Antibody Fv variants against a bacterial thioesterase domain-containing protein

The target was a bacterial thioesterase domain-containing protein, or possibly one domain of it. The site lay across several strands, with neighbouring helices and loops around them, and offered a mixture of hydrophobic and charged side chains.

Target sequence: MNDQQHFMRLERMYLSAPYNQQLYHNNTIKVTREQAIITTEVMEKHFHGAGAMHGSVYFKLLDDAAFFAVNSIIKDYMVYTVSFNVNLLRPVGTGIIKSVGMVKHQARNRLVAEANLYDQEGKLAACGTGNFMRSPLKLGEMPEYTRELSDEG

Starting antibody Fv: VH: QVQLVQSGAEVKKPGASVKVSCKASGYTFTRPYMNWVRQAPRQGLEWMGMISLASGTTRYAQKFKDRVTMTRDTSTSTVYMELSSLRSEDTAVYYCARRVVSRTSSQYKEYWGQGTLVTVSS VL: DIVMTQTPLSLSVTPGQPASISCRSSESDPVRQLLSDRYWYLHKPGQPPQLLIYLDSNRASGVPDRFSGSGSGTDFTLKISRVEAEDVGVYYCMQKLFSLQTFGGGTKVEIK

The two are predicted to dock like this:
């Protein structure tokens, strides 16, 4: 499997996941070697009681971008997040935001990735660093990763 | 299947306003952005702005920000684009367009309205 | 605001031959370049524009595999491996940065 096919299958797996489909809207993901960029729309349903984006949404977007950046270079297994540090820098309101994940270090048994979250005006709203490992879950056994590209557009 | 149906052609005088509607039907998707794009005679495509059908949030191209207003009516799945202080160079075909991501294929698909000709002449 | 510059302004292509269209973004900030995505459209007379390529390199639904997009930073290319009669029209690149969208000036493709 070439890199482009691997990236496309990872993107499909992200976009088809129930969590992403049910709780988020206007989602995009672009996976390239050692990098992933995720877009989503923040809506009032994502707010905490003080009227801004909930801290859990920051983590979700940072972790997912870092996760898929790491899995871009791991073709046989899903990875899993071992730990993730998050710095919340600015409140976020409604609109389209983006997270960028980048592989920082690859060792035999441990991968490190960083992620940045940008608000609707392109200002840095959060950043984080995560540690990742291969899981025992084979990508070749994941339905949305392996599904043939023949469905409607 | 999604269809975008726009209001009909209009003729306006300089200084007037025009309000073009775009109604979505045949739904399969929820809460996308609606974009407005125009093309003047013998010219290229020009993005004017967008509105979220879900939140009402708008973003306008710098060129139009002082003259354009986009609104939505969620009960009818209709968006409106109003352009004020019309000039002859605003003569163009105006399109609404929405991009969706298929839930099953994850590929993009775009739906475009049929276009609305607005002619500005004295 | 940025400017998207397309070259060439027009192409005349023998059927079955390849074609290549270039698009350059005036965006100078590397972070904003990274956060930007490119799209390619075909606009045939009497029809609305049609999306061909999204997010730099992905083909939209129903677009033949003879169309491919590539590039990074500020320089992007649409290639048609084998031009067919139905490919005639004006091609536009577009750069999206968050909600902001900017079209290139267009490249007219004709069959000779």
């Amino acid at each position: 499997m070439n890199d482009q096919q691997h990236f496309m299958r990872l993107e499909r797996m992200y976009l088809s996941a129930p969590y992403n489909q049910q709780l988020y809207h206007n989602n995009t993901i672009k996976v390239t070697r050692e990098q992933a960029i995720i877009t989503t729309e923040v809506m009032e349903k994502h707010f905490h009681g003080a009227g801004a984006m909930h801290g859990s949404v920051y983590f979700k977007l940072l972790d997912d971008a870092a996760f898929f950046a790491v899995n871009s270079i791991i073709k046989d297994y899903m990875v899993y997040t071992v730990s993730f540090n998050v710095n919340l820098l600015r409140p976020v309101g409604t609109g389209i935001i983006k997270s960028v994940g980048m592989v920082k270090h690859q060792a035999r048994n441990r991968l490190v990735a960083e992620a940045n979250l940008y608000d609707q005006e392109g200002k840095l709203a959060a950043c984080g660093t995560g540690n990742f490992m291969r899981s025992p879950l084979k990508l070749g056994e994941m339905p949305e990763y392996t599904r043939e590209l023949s469905d409607e557009g | 299947q999604v269809q975008l149906v726009q209001s009909g052609a209009e003729v306006k005088k300089p200084g007037a306003s025009v309000k073009v509607s775009c109604k979505a039907s045949g739904y399969t998707f929820t809460r996308p952005y609606m974009n407005w794009v125009r093309q003047a005679p013998r010219q290229g495509l020009e993005w004017m702005g967008m509105i979220s059908l879900a939140s009402g949030t708008t973003r306008y191209a710098q060129k139009f920000k002082d003259r354009v207003t986009m609104t939505r009516d969620t009960s009818t799945s209709t968006v409106y684009m109003e352009l004020s202080s019309l000039r002859s160079e605003d003569t163009a075909v105006y399109y609404c367009a929405r991009r969706v991501v298929s839930r099953t294929s994850s590929q993009y698909k775009e739906y475009w309205g049929q276009g609305t000709l607005v002619t500005v002449s004295s | 605001d940025i400017v998207m510059t397309q070259t060439p302004l027009s192409l005349s292509v023998t059927p079955g031959q390849p074609a290549s269209i270039s698009c350059r973004s005036s965006e100078s900030d590397p972070v904003r370049q990274l956060l930007s995505d490119r799209y390619w459209y075909l606009h045939k007379p009497g029809q609305p524009p049609q999306l061909l390529i999204y997010l730099d390199s992905n083909r939209a639904s129903g677009v033949p595999d003879r169309f491919s997009g590539s590039g990074s930073g500020t320089d992007f290319t649409l290639k048609i491996s084998r031009v067919e009669a139905e490919d005639v029209g004006v091609y536009y690149c577009m750069q999206k940065l968050f909600s902001l969208q900017t079209f290139g000036g267009g490249t007219k493709v004709e069959i000779k």

Numbering runs sequentially along each chain, without an antibody scheme, and binder residues are marked heavy or light. All structures and binding outcomes here were computational predictions, and none came from an assay. Each candidate was made from the best design so far, called the template, and compared with it.

The first candidate carried light D56Y, in CDR-L2, and was predicted to be a far worse binder than the template. The aspartate had made no consistent contact with the target, and the tyrosine variant could not be placed reliably, so the contacts did not explain the loss. The aspartate stayed.

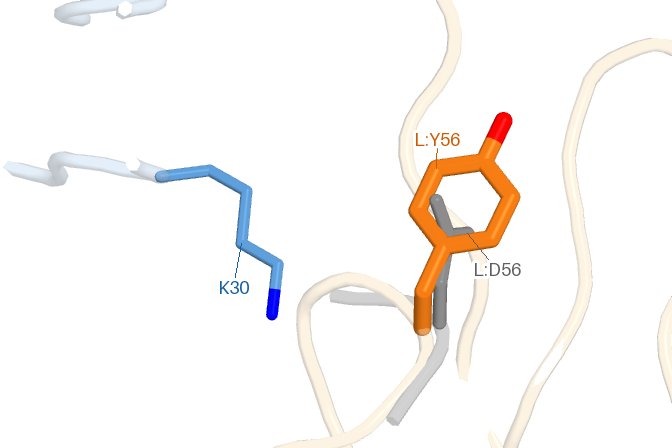
Light D56Y is shown with target K30, with the old side chain in gray, the new one in orange and the target in blue. The close-ups each come from a single predicted structure, whose polar contacts are dashed; the text follows the consensus of the predictions, so the two can differ.

Light V31Y, in CDR-L1, made the Fv bind far worse in the prediction. The valine had rested against target Y118, whereas the variant had no dependable binding orientation. A spot that suited a compact hydrophobic side chain may have lacked room for an aromatic ring. The change was dropped.

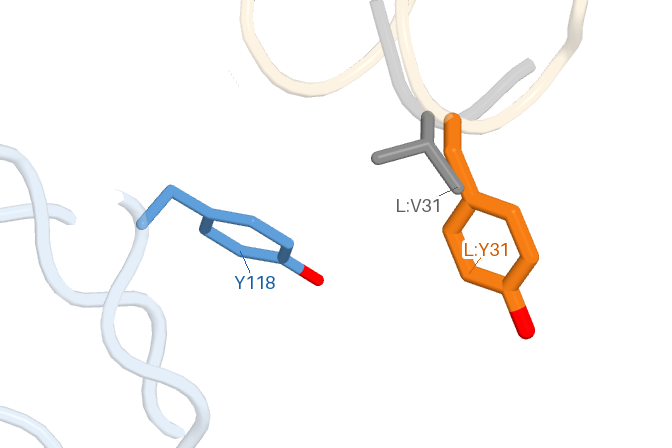
Light V31Y is shown with target Y118.

Heavy R103T, in CDR-H3, was computed to destabilize the complex. The arginine had only grazed target Q21, and the position of the threonine variant was uncertain. So faint a contact explained little, although the arginine's reach or positive charge could have mattered. The template kept it.

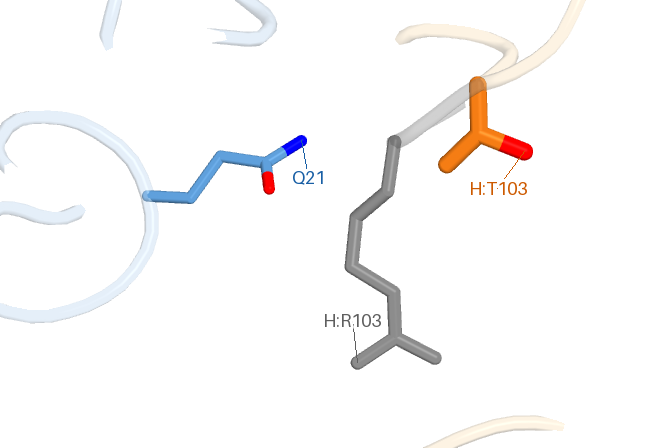
Heavy R103T is shown with target Q21.

The light F98N candidate, altered in CDR-L3, was a far worse predicted binder than the template. The phenylalanine had lain against target I97, K98, Y118 and G122, and with asparagine no reliable complex emerged. A small polar amide was probably a poor substitute for the ring on this patch, and it was not retained.

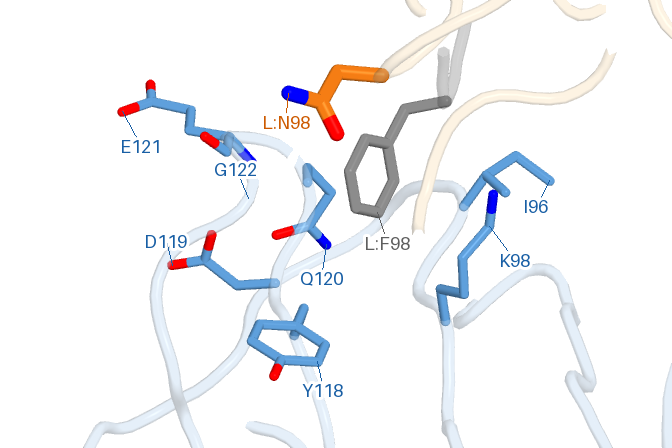
Light F98N is shown with target I96, K98 and Y118 through G122.

At the same position, light F98P was predicted to make the Fv bind far worse. Again the variant could not be positioned with confidence. Proline is nonpolar, but it is short and constrains the backbone, so it may have left the phenylalanine's patch uncovered or distorted the loop. The starting design remained the template.

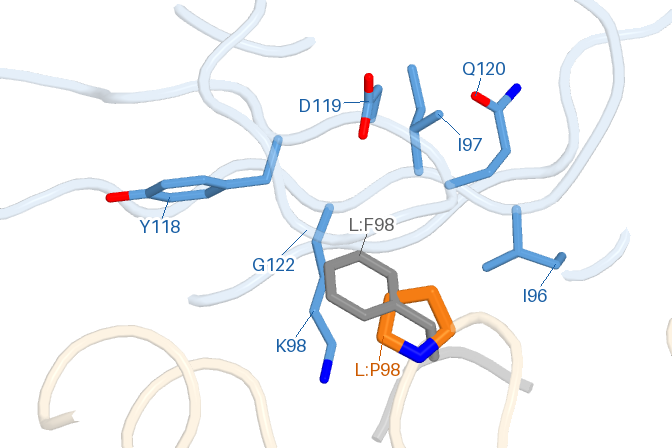
Light F98P is shown with target residues including I97, K98, Y118 and G122.

Light F98L stabilized the modelled complex. Leucine kept the contacts with target I97 and K98 and met Q120 and E121 in place of Y118 and G122. Elsewhere, light L34 gained contact with target V100, while light L55 lost a backbone hydrogen bond to target K30. Taken with asparagine and proline, this suggested that the position needed a sizeable hydrophobic side chain, though not necessarily an aromatic one. This candidate became the template.

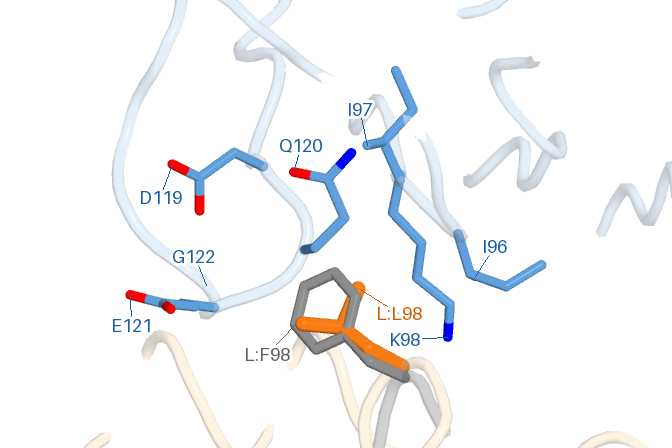
Light F98L is shown with target I96 through K98 and D119 through G122.

The next candidate, heavy P32G in CDR-H1, was predicted to be a better binder than the template. Proline had scarcely reached target N26, whereas glycine formed a backbone hydrogen bond with it. Heavy T104 also gained a backbone hydrogen bond to target R12, heavy S106 a hydrogen bond to target E11, and light L35 a contact with target G122, although light L98 lost touch with target K98. Glycine frees the backbone and restores the amide hydrogen that proline lacks, either of which could have helped the loop settle. The change was carried forward.

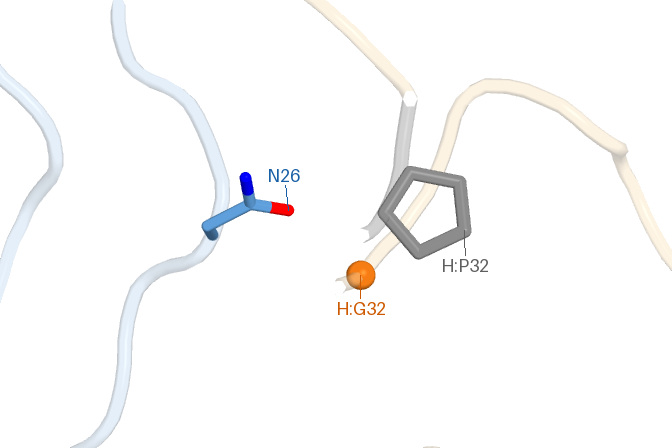
Heavy P32G is shown with target N26.

Heavy R103L and heavy S106R, made together in CDR-H3, left the Fv binding far worse by computation. Heavy R103 had by now lain along target L15 and Q21, but leucine found no lasting partner. Heavy S106 had hydrogen-bonded to target E11, while its replacement leaned on target R12 and brought a positive charge close to target R147. Heavy A54 replaced heavy S55 against target M43, and both the heavy T104 bond to target R12 and the light L55 contact with target K30 disappeared. Charge repulsion and lost helix contacts were plausible causes, but the blame could not be divided between the changes. Neither was kept.

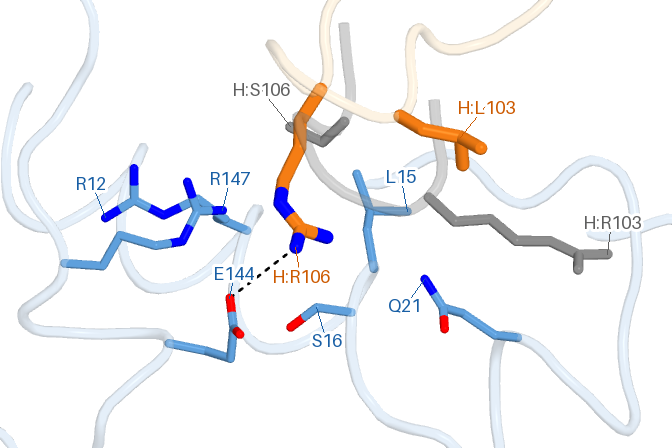
Heavy R103L and S106R are shown with target residues including R12, L15, Q21 and R147, with the old binder laid onto the new pose.

Light D37E, in CDR-L1, was predicted to stabilize the complex. Both acids formed a salt bridge with target K98, so the extra methylene may have let the same pairing form at a more comfortable spacing. Light L98 picked up contacts with target I96 and K98, and heavy R31 hydrogen-bonded to the backbone of target G153, while heavy Y33 lost its hydrogen bond and packing with target E41. The glutamate entered the template.

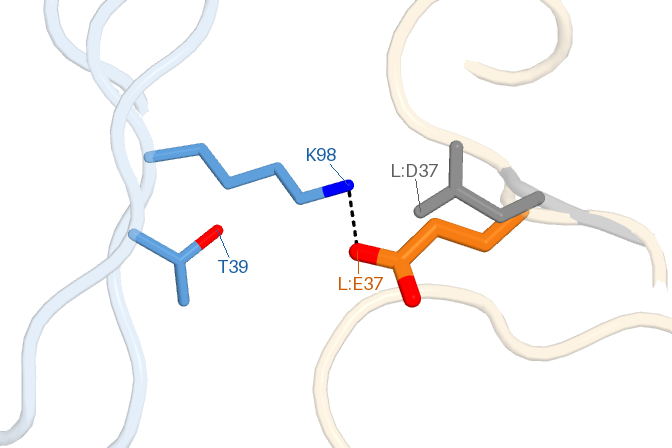
Light D37E is shown with target T39 and K98.

The heavy S55T candidate, changed in CDR-H2, was a far worse binder than the template in the prediction. Like serine, threonine hydrogen-bonded to target E41 and sat against target M43, so the local contacts offered no explanation. The losses lay elsewhere: heavy R31 gave up its bond to target G153, and heavy R103 no longer lay against target L15 and Q21. The added methyl group may have shifted how the heavy chain was seated. Serine was retained.

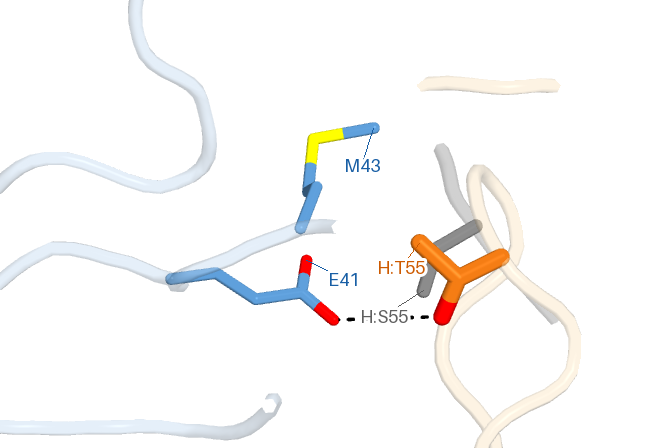
Heavy S55T is shown with target E41 and M43.

Heavy R103K made little difference to predicted binding. Arginine had contacted target L15 and Q21 and hydrogen-bonded to the latter, whereas lysine kept only the packing against Q21. The heavy R31 bond to target G153 also went. Given the poorer candidates containing threonine or leucine here, a long, positively charged side chain seemed to matter more than the particular hydrogen bond. The template stayed as it was.

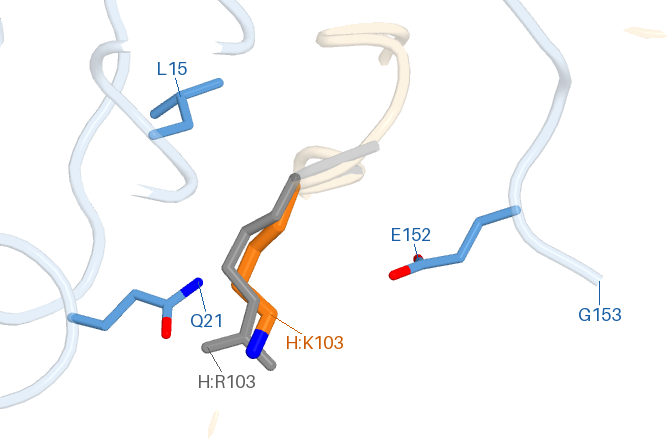
Heavy R103K is shown with target L15, Q21, E152 and G153.

Next door in CDR-H3, heavy T104P destabilized the computed complex. Threonine had touched target E152, and proline instead met target R147 and S150. Heavy Y33 regained its hydrogen bond to target E41, but heavy R103 lost contact with target L15, and the hydrogen bonds from heavy S106 to target E11 and from heavy R31 to target G153 broke. A stiffer backbone may have drawn the neighbouring residues away from the target helix. The change was set aside.

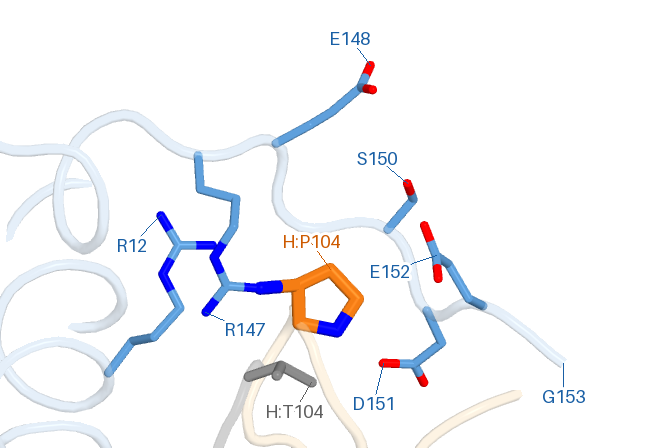
Heavy T104P is shown with target residues including R147, S150 and E152.

The candidate combining light L97F and light L98F, in CDR-L3, was predicted to be a better binder than the template. Light L97 had had no regular partner, but phenylalanine reached target E121 and G122. The restored light F98 kept leucine's contacts with target I96, I97, K98 and Q120, gave up E121, and added Y118, D119 and G122. Light L34 gained contact with target I37, while heavy R31 and light R32 lost hydrogen bonds to the backbone of target G153 and E121, respectively. The adjacent rings probably covered this strand and loop more fully. Leucine had earlier been favored at light 98, so the preference there may have depended on context, and neither change could be credited alone. Both were carried forward.

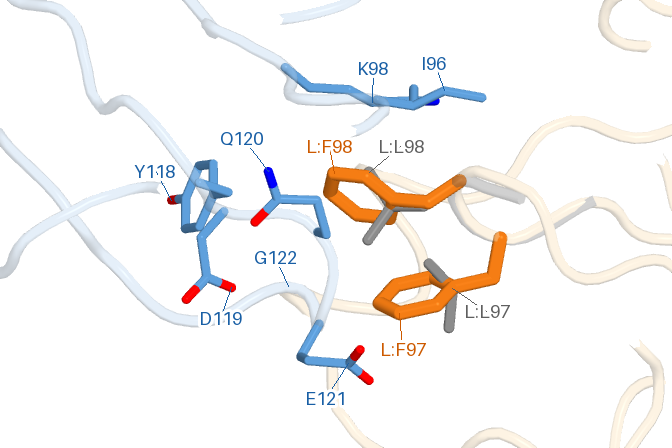
Light L97F and L98F are shown with target I96, K98 and Y118 through G122.

With heavy Y27N, in CDR-H1, the Fv was expected to bind about as well as before. Neither residue engaged the target consistently, which probably accounted for the tolerance. Heavy R31 recovered its bond to target G153, heavy A54 met target H25, and heavy M50 lost contact with target I96, with no clear net effect. The tyrosine stayed.

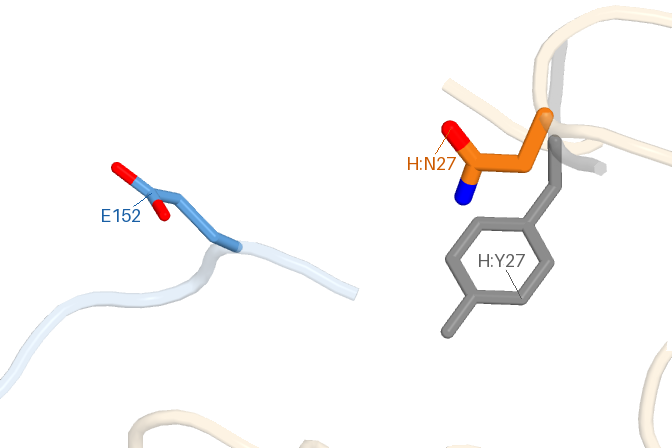
Heavy Y27N is shown with target E152.

Heavy Y33P, also in CDR-H1, left the predicted stability of the complex about unchanged. Tyrosine had pressed against target N26 and I96, while proline only brushed N26. Again heavy A54 gained target H25 and heavy M50 lost target I96. The ring apparently contributed less than its contacts suggested, or its loss was offset elsewhere. The change was not adopted.

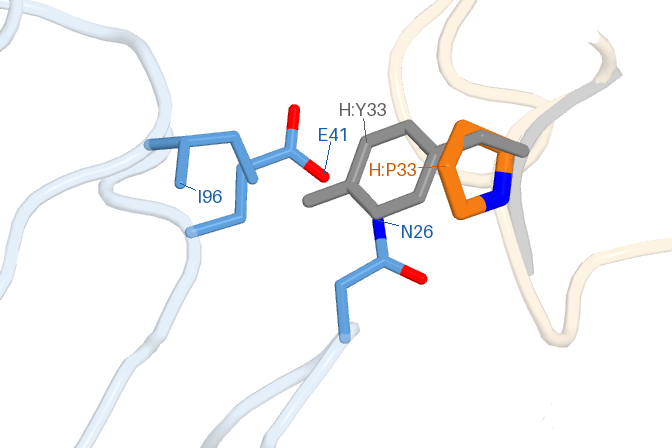
Heavy Y33P is shown with target N26, E41 and I96.

The best design overall was the candidate with the paired CDR-L3 phenylalanines. It differed from the start by heavy P32G, light D37E and light L97F, since light 98 had passed through leucine and returned to phenylalanine. It was predicted to bind far better than the start, and its interface was modelled with confidence.

Final sequence: VH: QVQLVQSGAEVKKPGASVKVSCKASGYTFTRGYMNWVRQAPRQGLEWMGMISLASGTTRYAQKFKDRVTMTRDTSTSTVYMELSSLRSEDTAVYYCARRVVSRTSSQYKEYWGQGTLVTVSS VL: DIVMTQTPLSLSVTPGQPASISCRSSESDPVRQLLSERYWYLHKPGQPPQLLIYLDSNRASGVPDRFSGSGSGTDFTLKISRVEAEDVGVYYCMQKFFSLQTFGGGTKVEIK

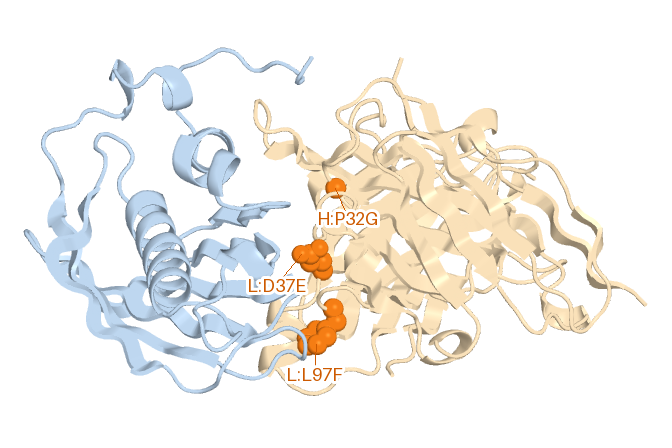
The whole final complex is shown with the target in pale blue, the binder in pale orange and the side chains that differ from the start as orange spheres.

Taken together, the predictions favored hydrophobic coverage of target I96 through K98 and Y118 through G122. Light 98 did well with leucine or phenylalanine, and the best combination placed phenylalanine at both light 97 and 98. Nearby, compact valine was preferred to tyrosine at light 31, against target Y118, and glutamate to aspartate at light 37, opposite target K98. Light L34 and L35 added packing, and heavy R59 formed a salt bridge with target E121, though these positions were never varied.

On the heavy chain, the predictions favored glycine at 32 for a backbone hydrogen bond to target N26, serine at 55 beside target E41 and M43, and a long basic side chain at 103 against target Q21. Heavy S106 supplied a hydrogen bond to target E11 but was never changed alone, while heavy 27 and 33 tolerated the replacements tried. The predictions argued against added bulk at light 31 or heavy 55, asparagine or proline at light 98, threonine at heavy 103, proline at heavy 104, and the pairing of heavy L103 with R106. They also favored keeping light D56 over tyrosine, a reminder that a residue with no steady contact was not necessarily free to change.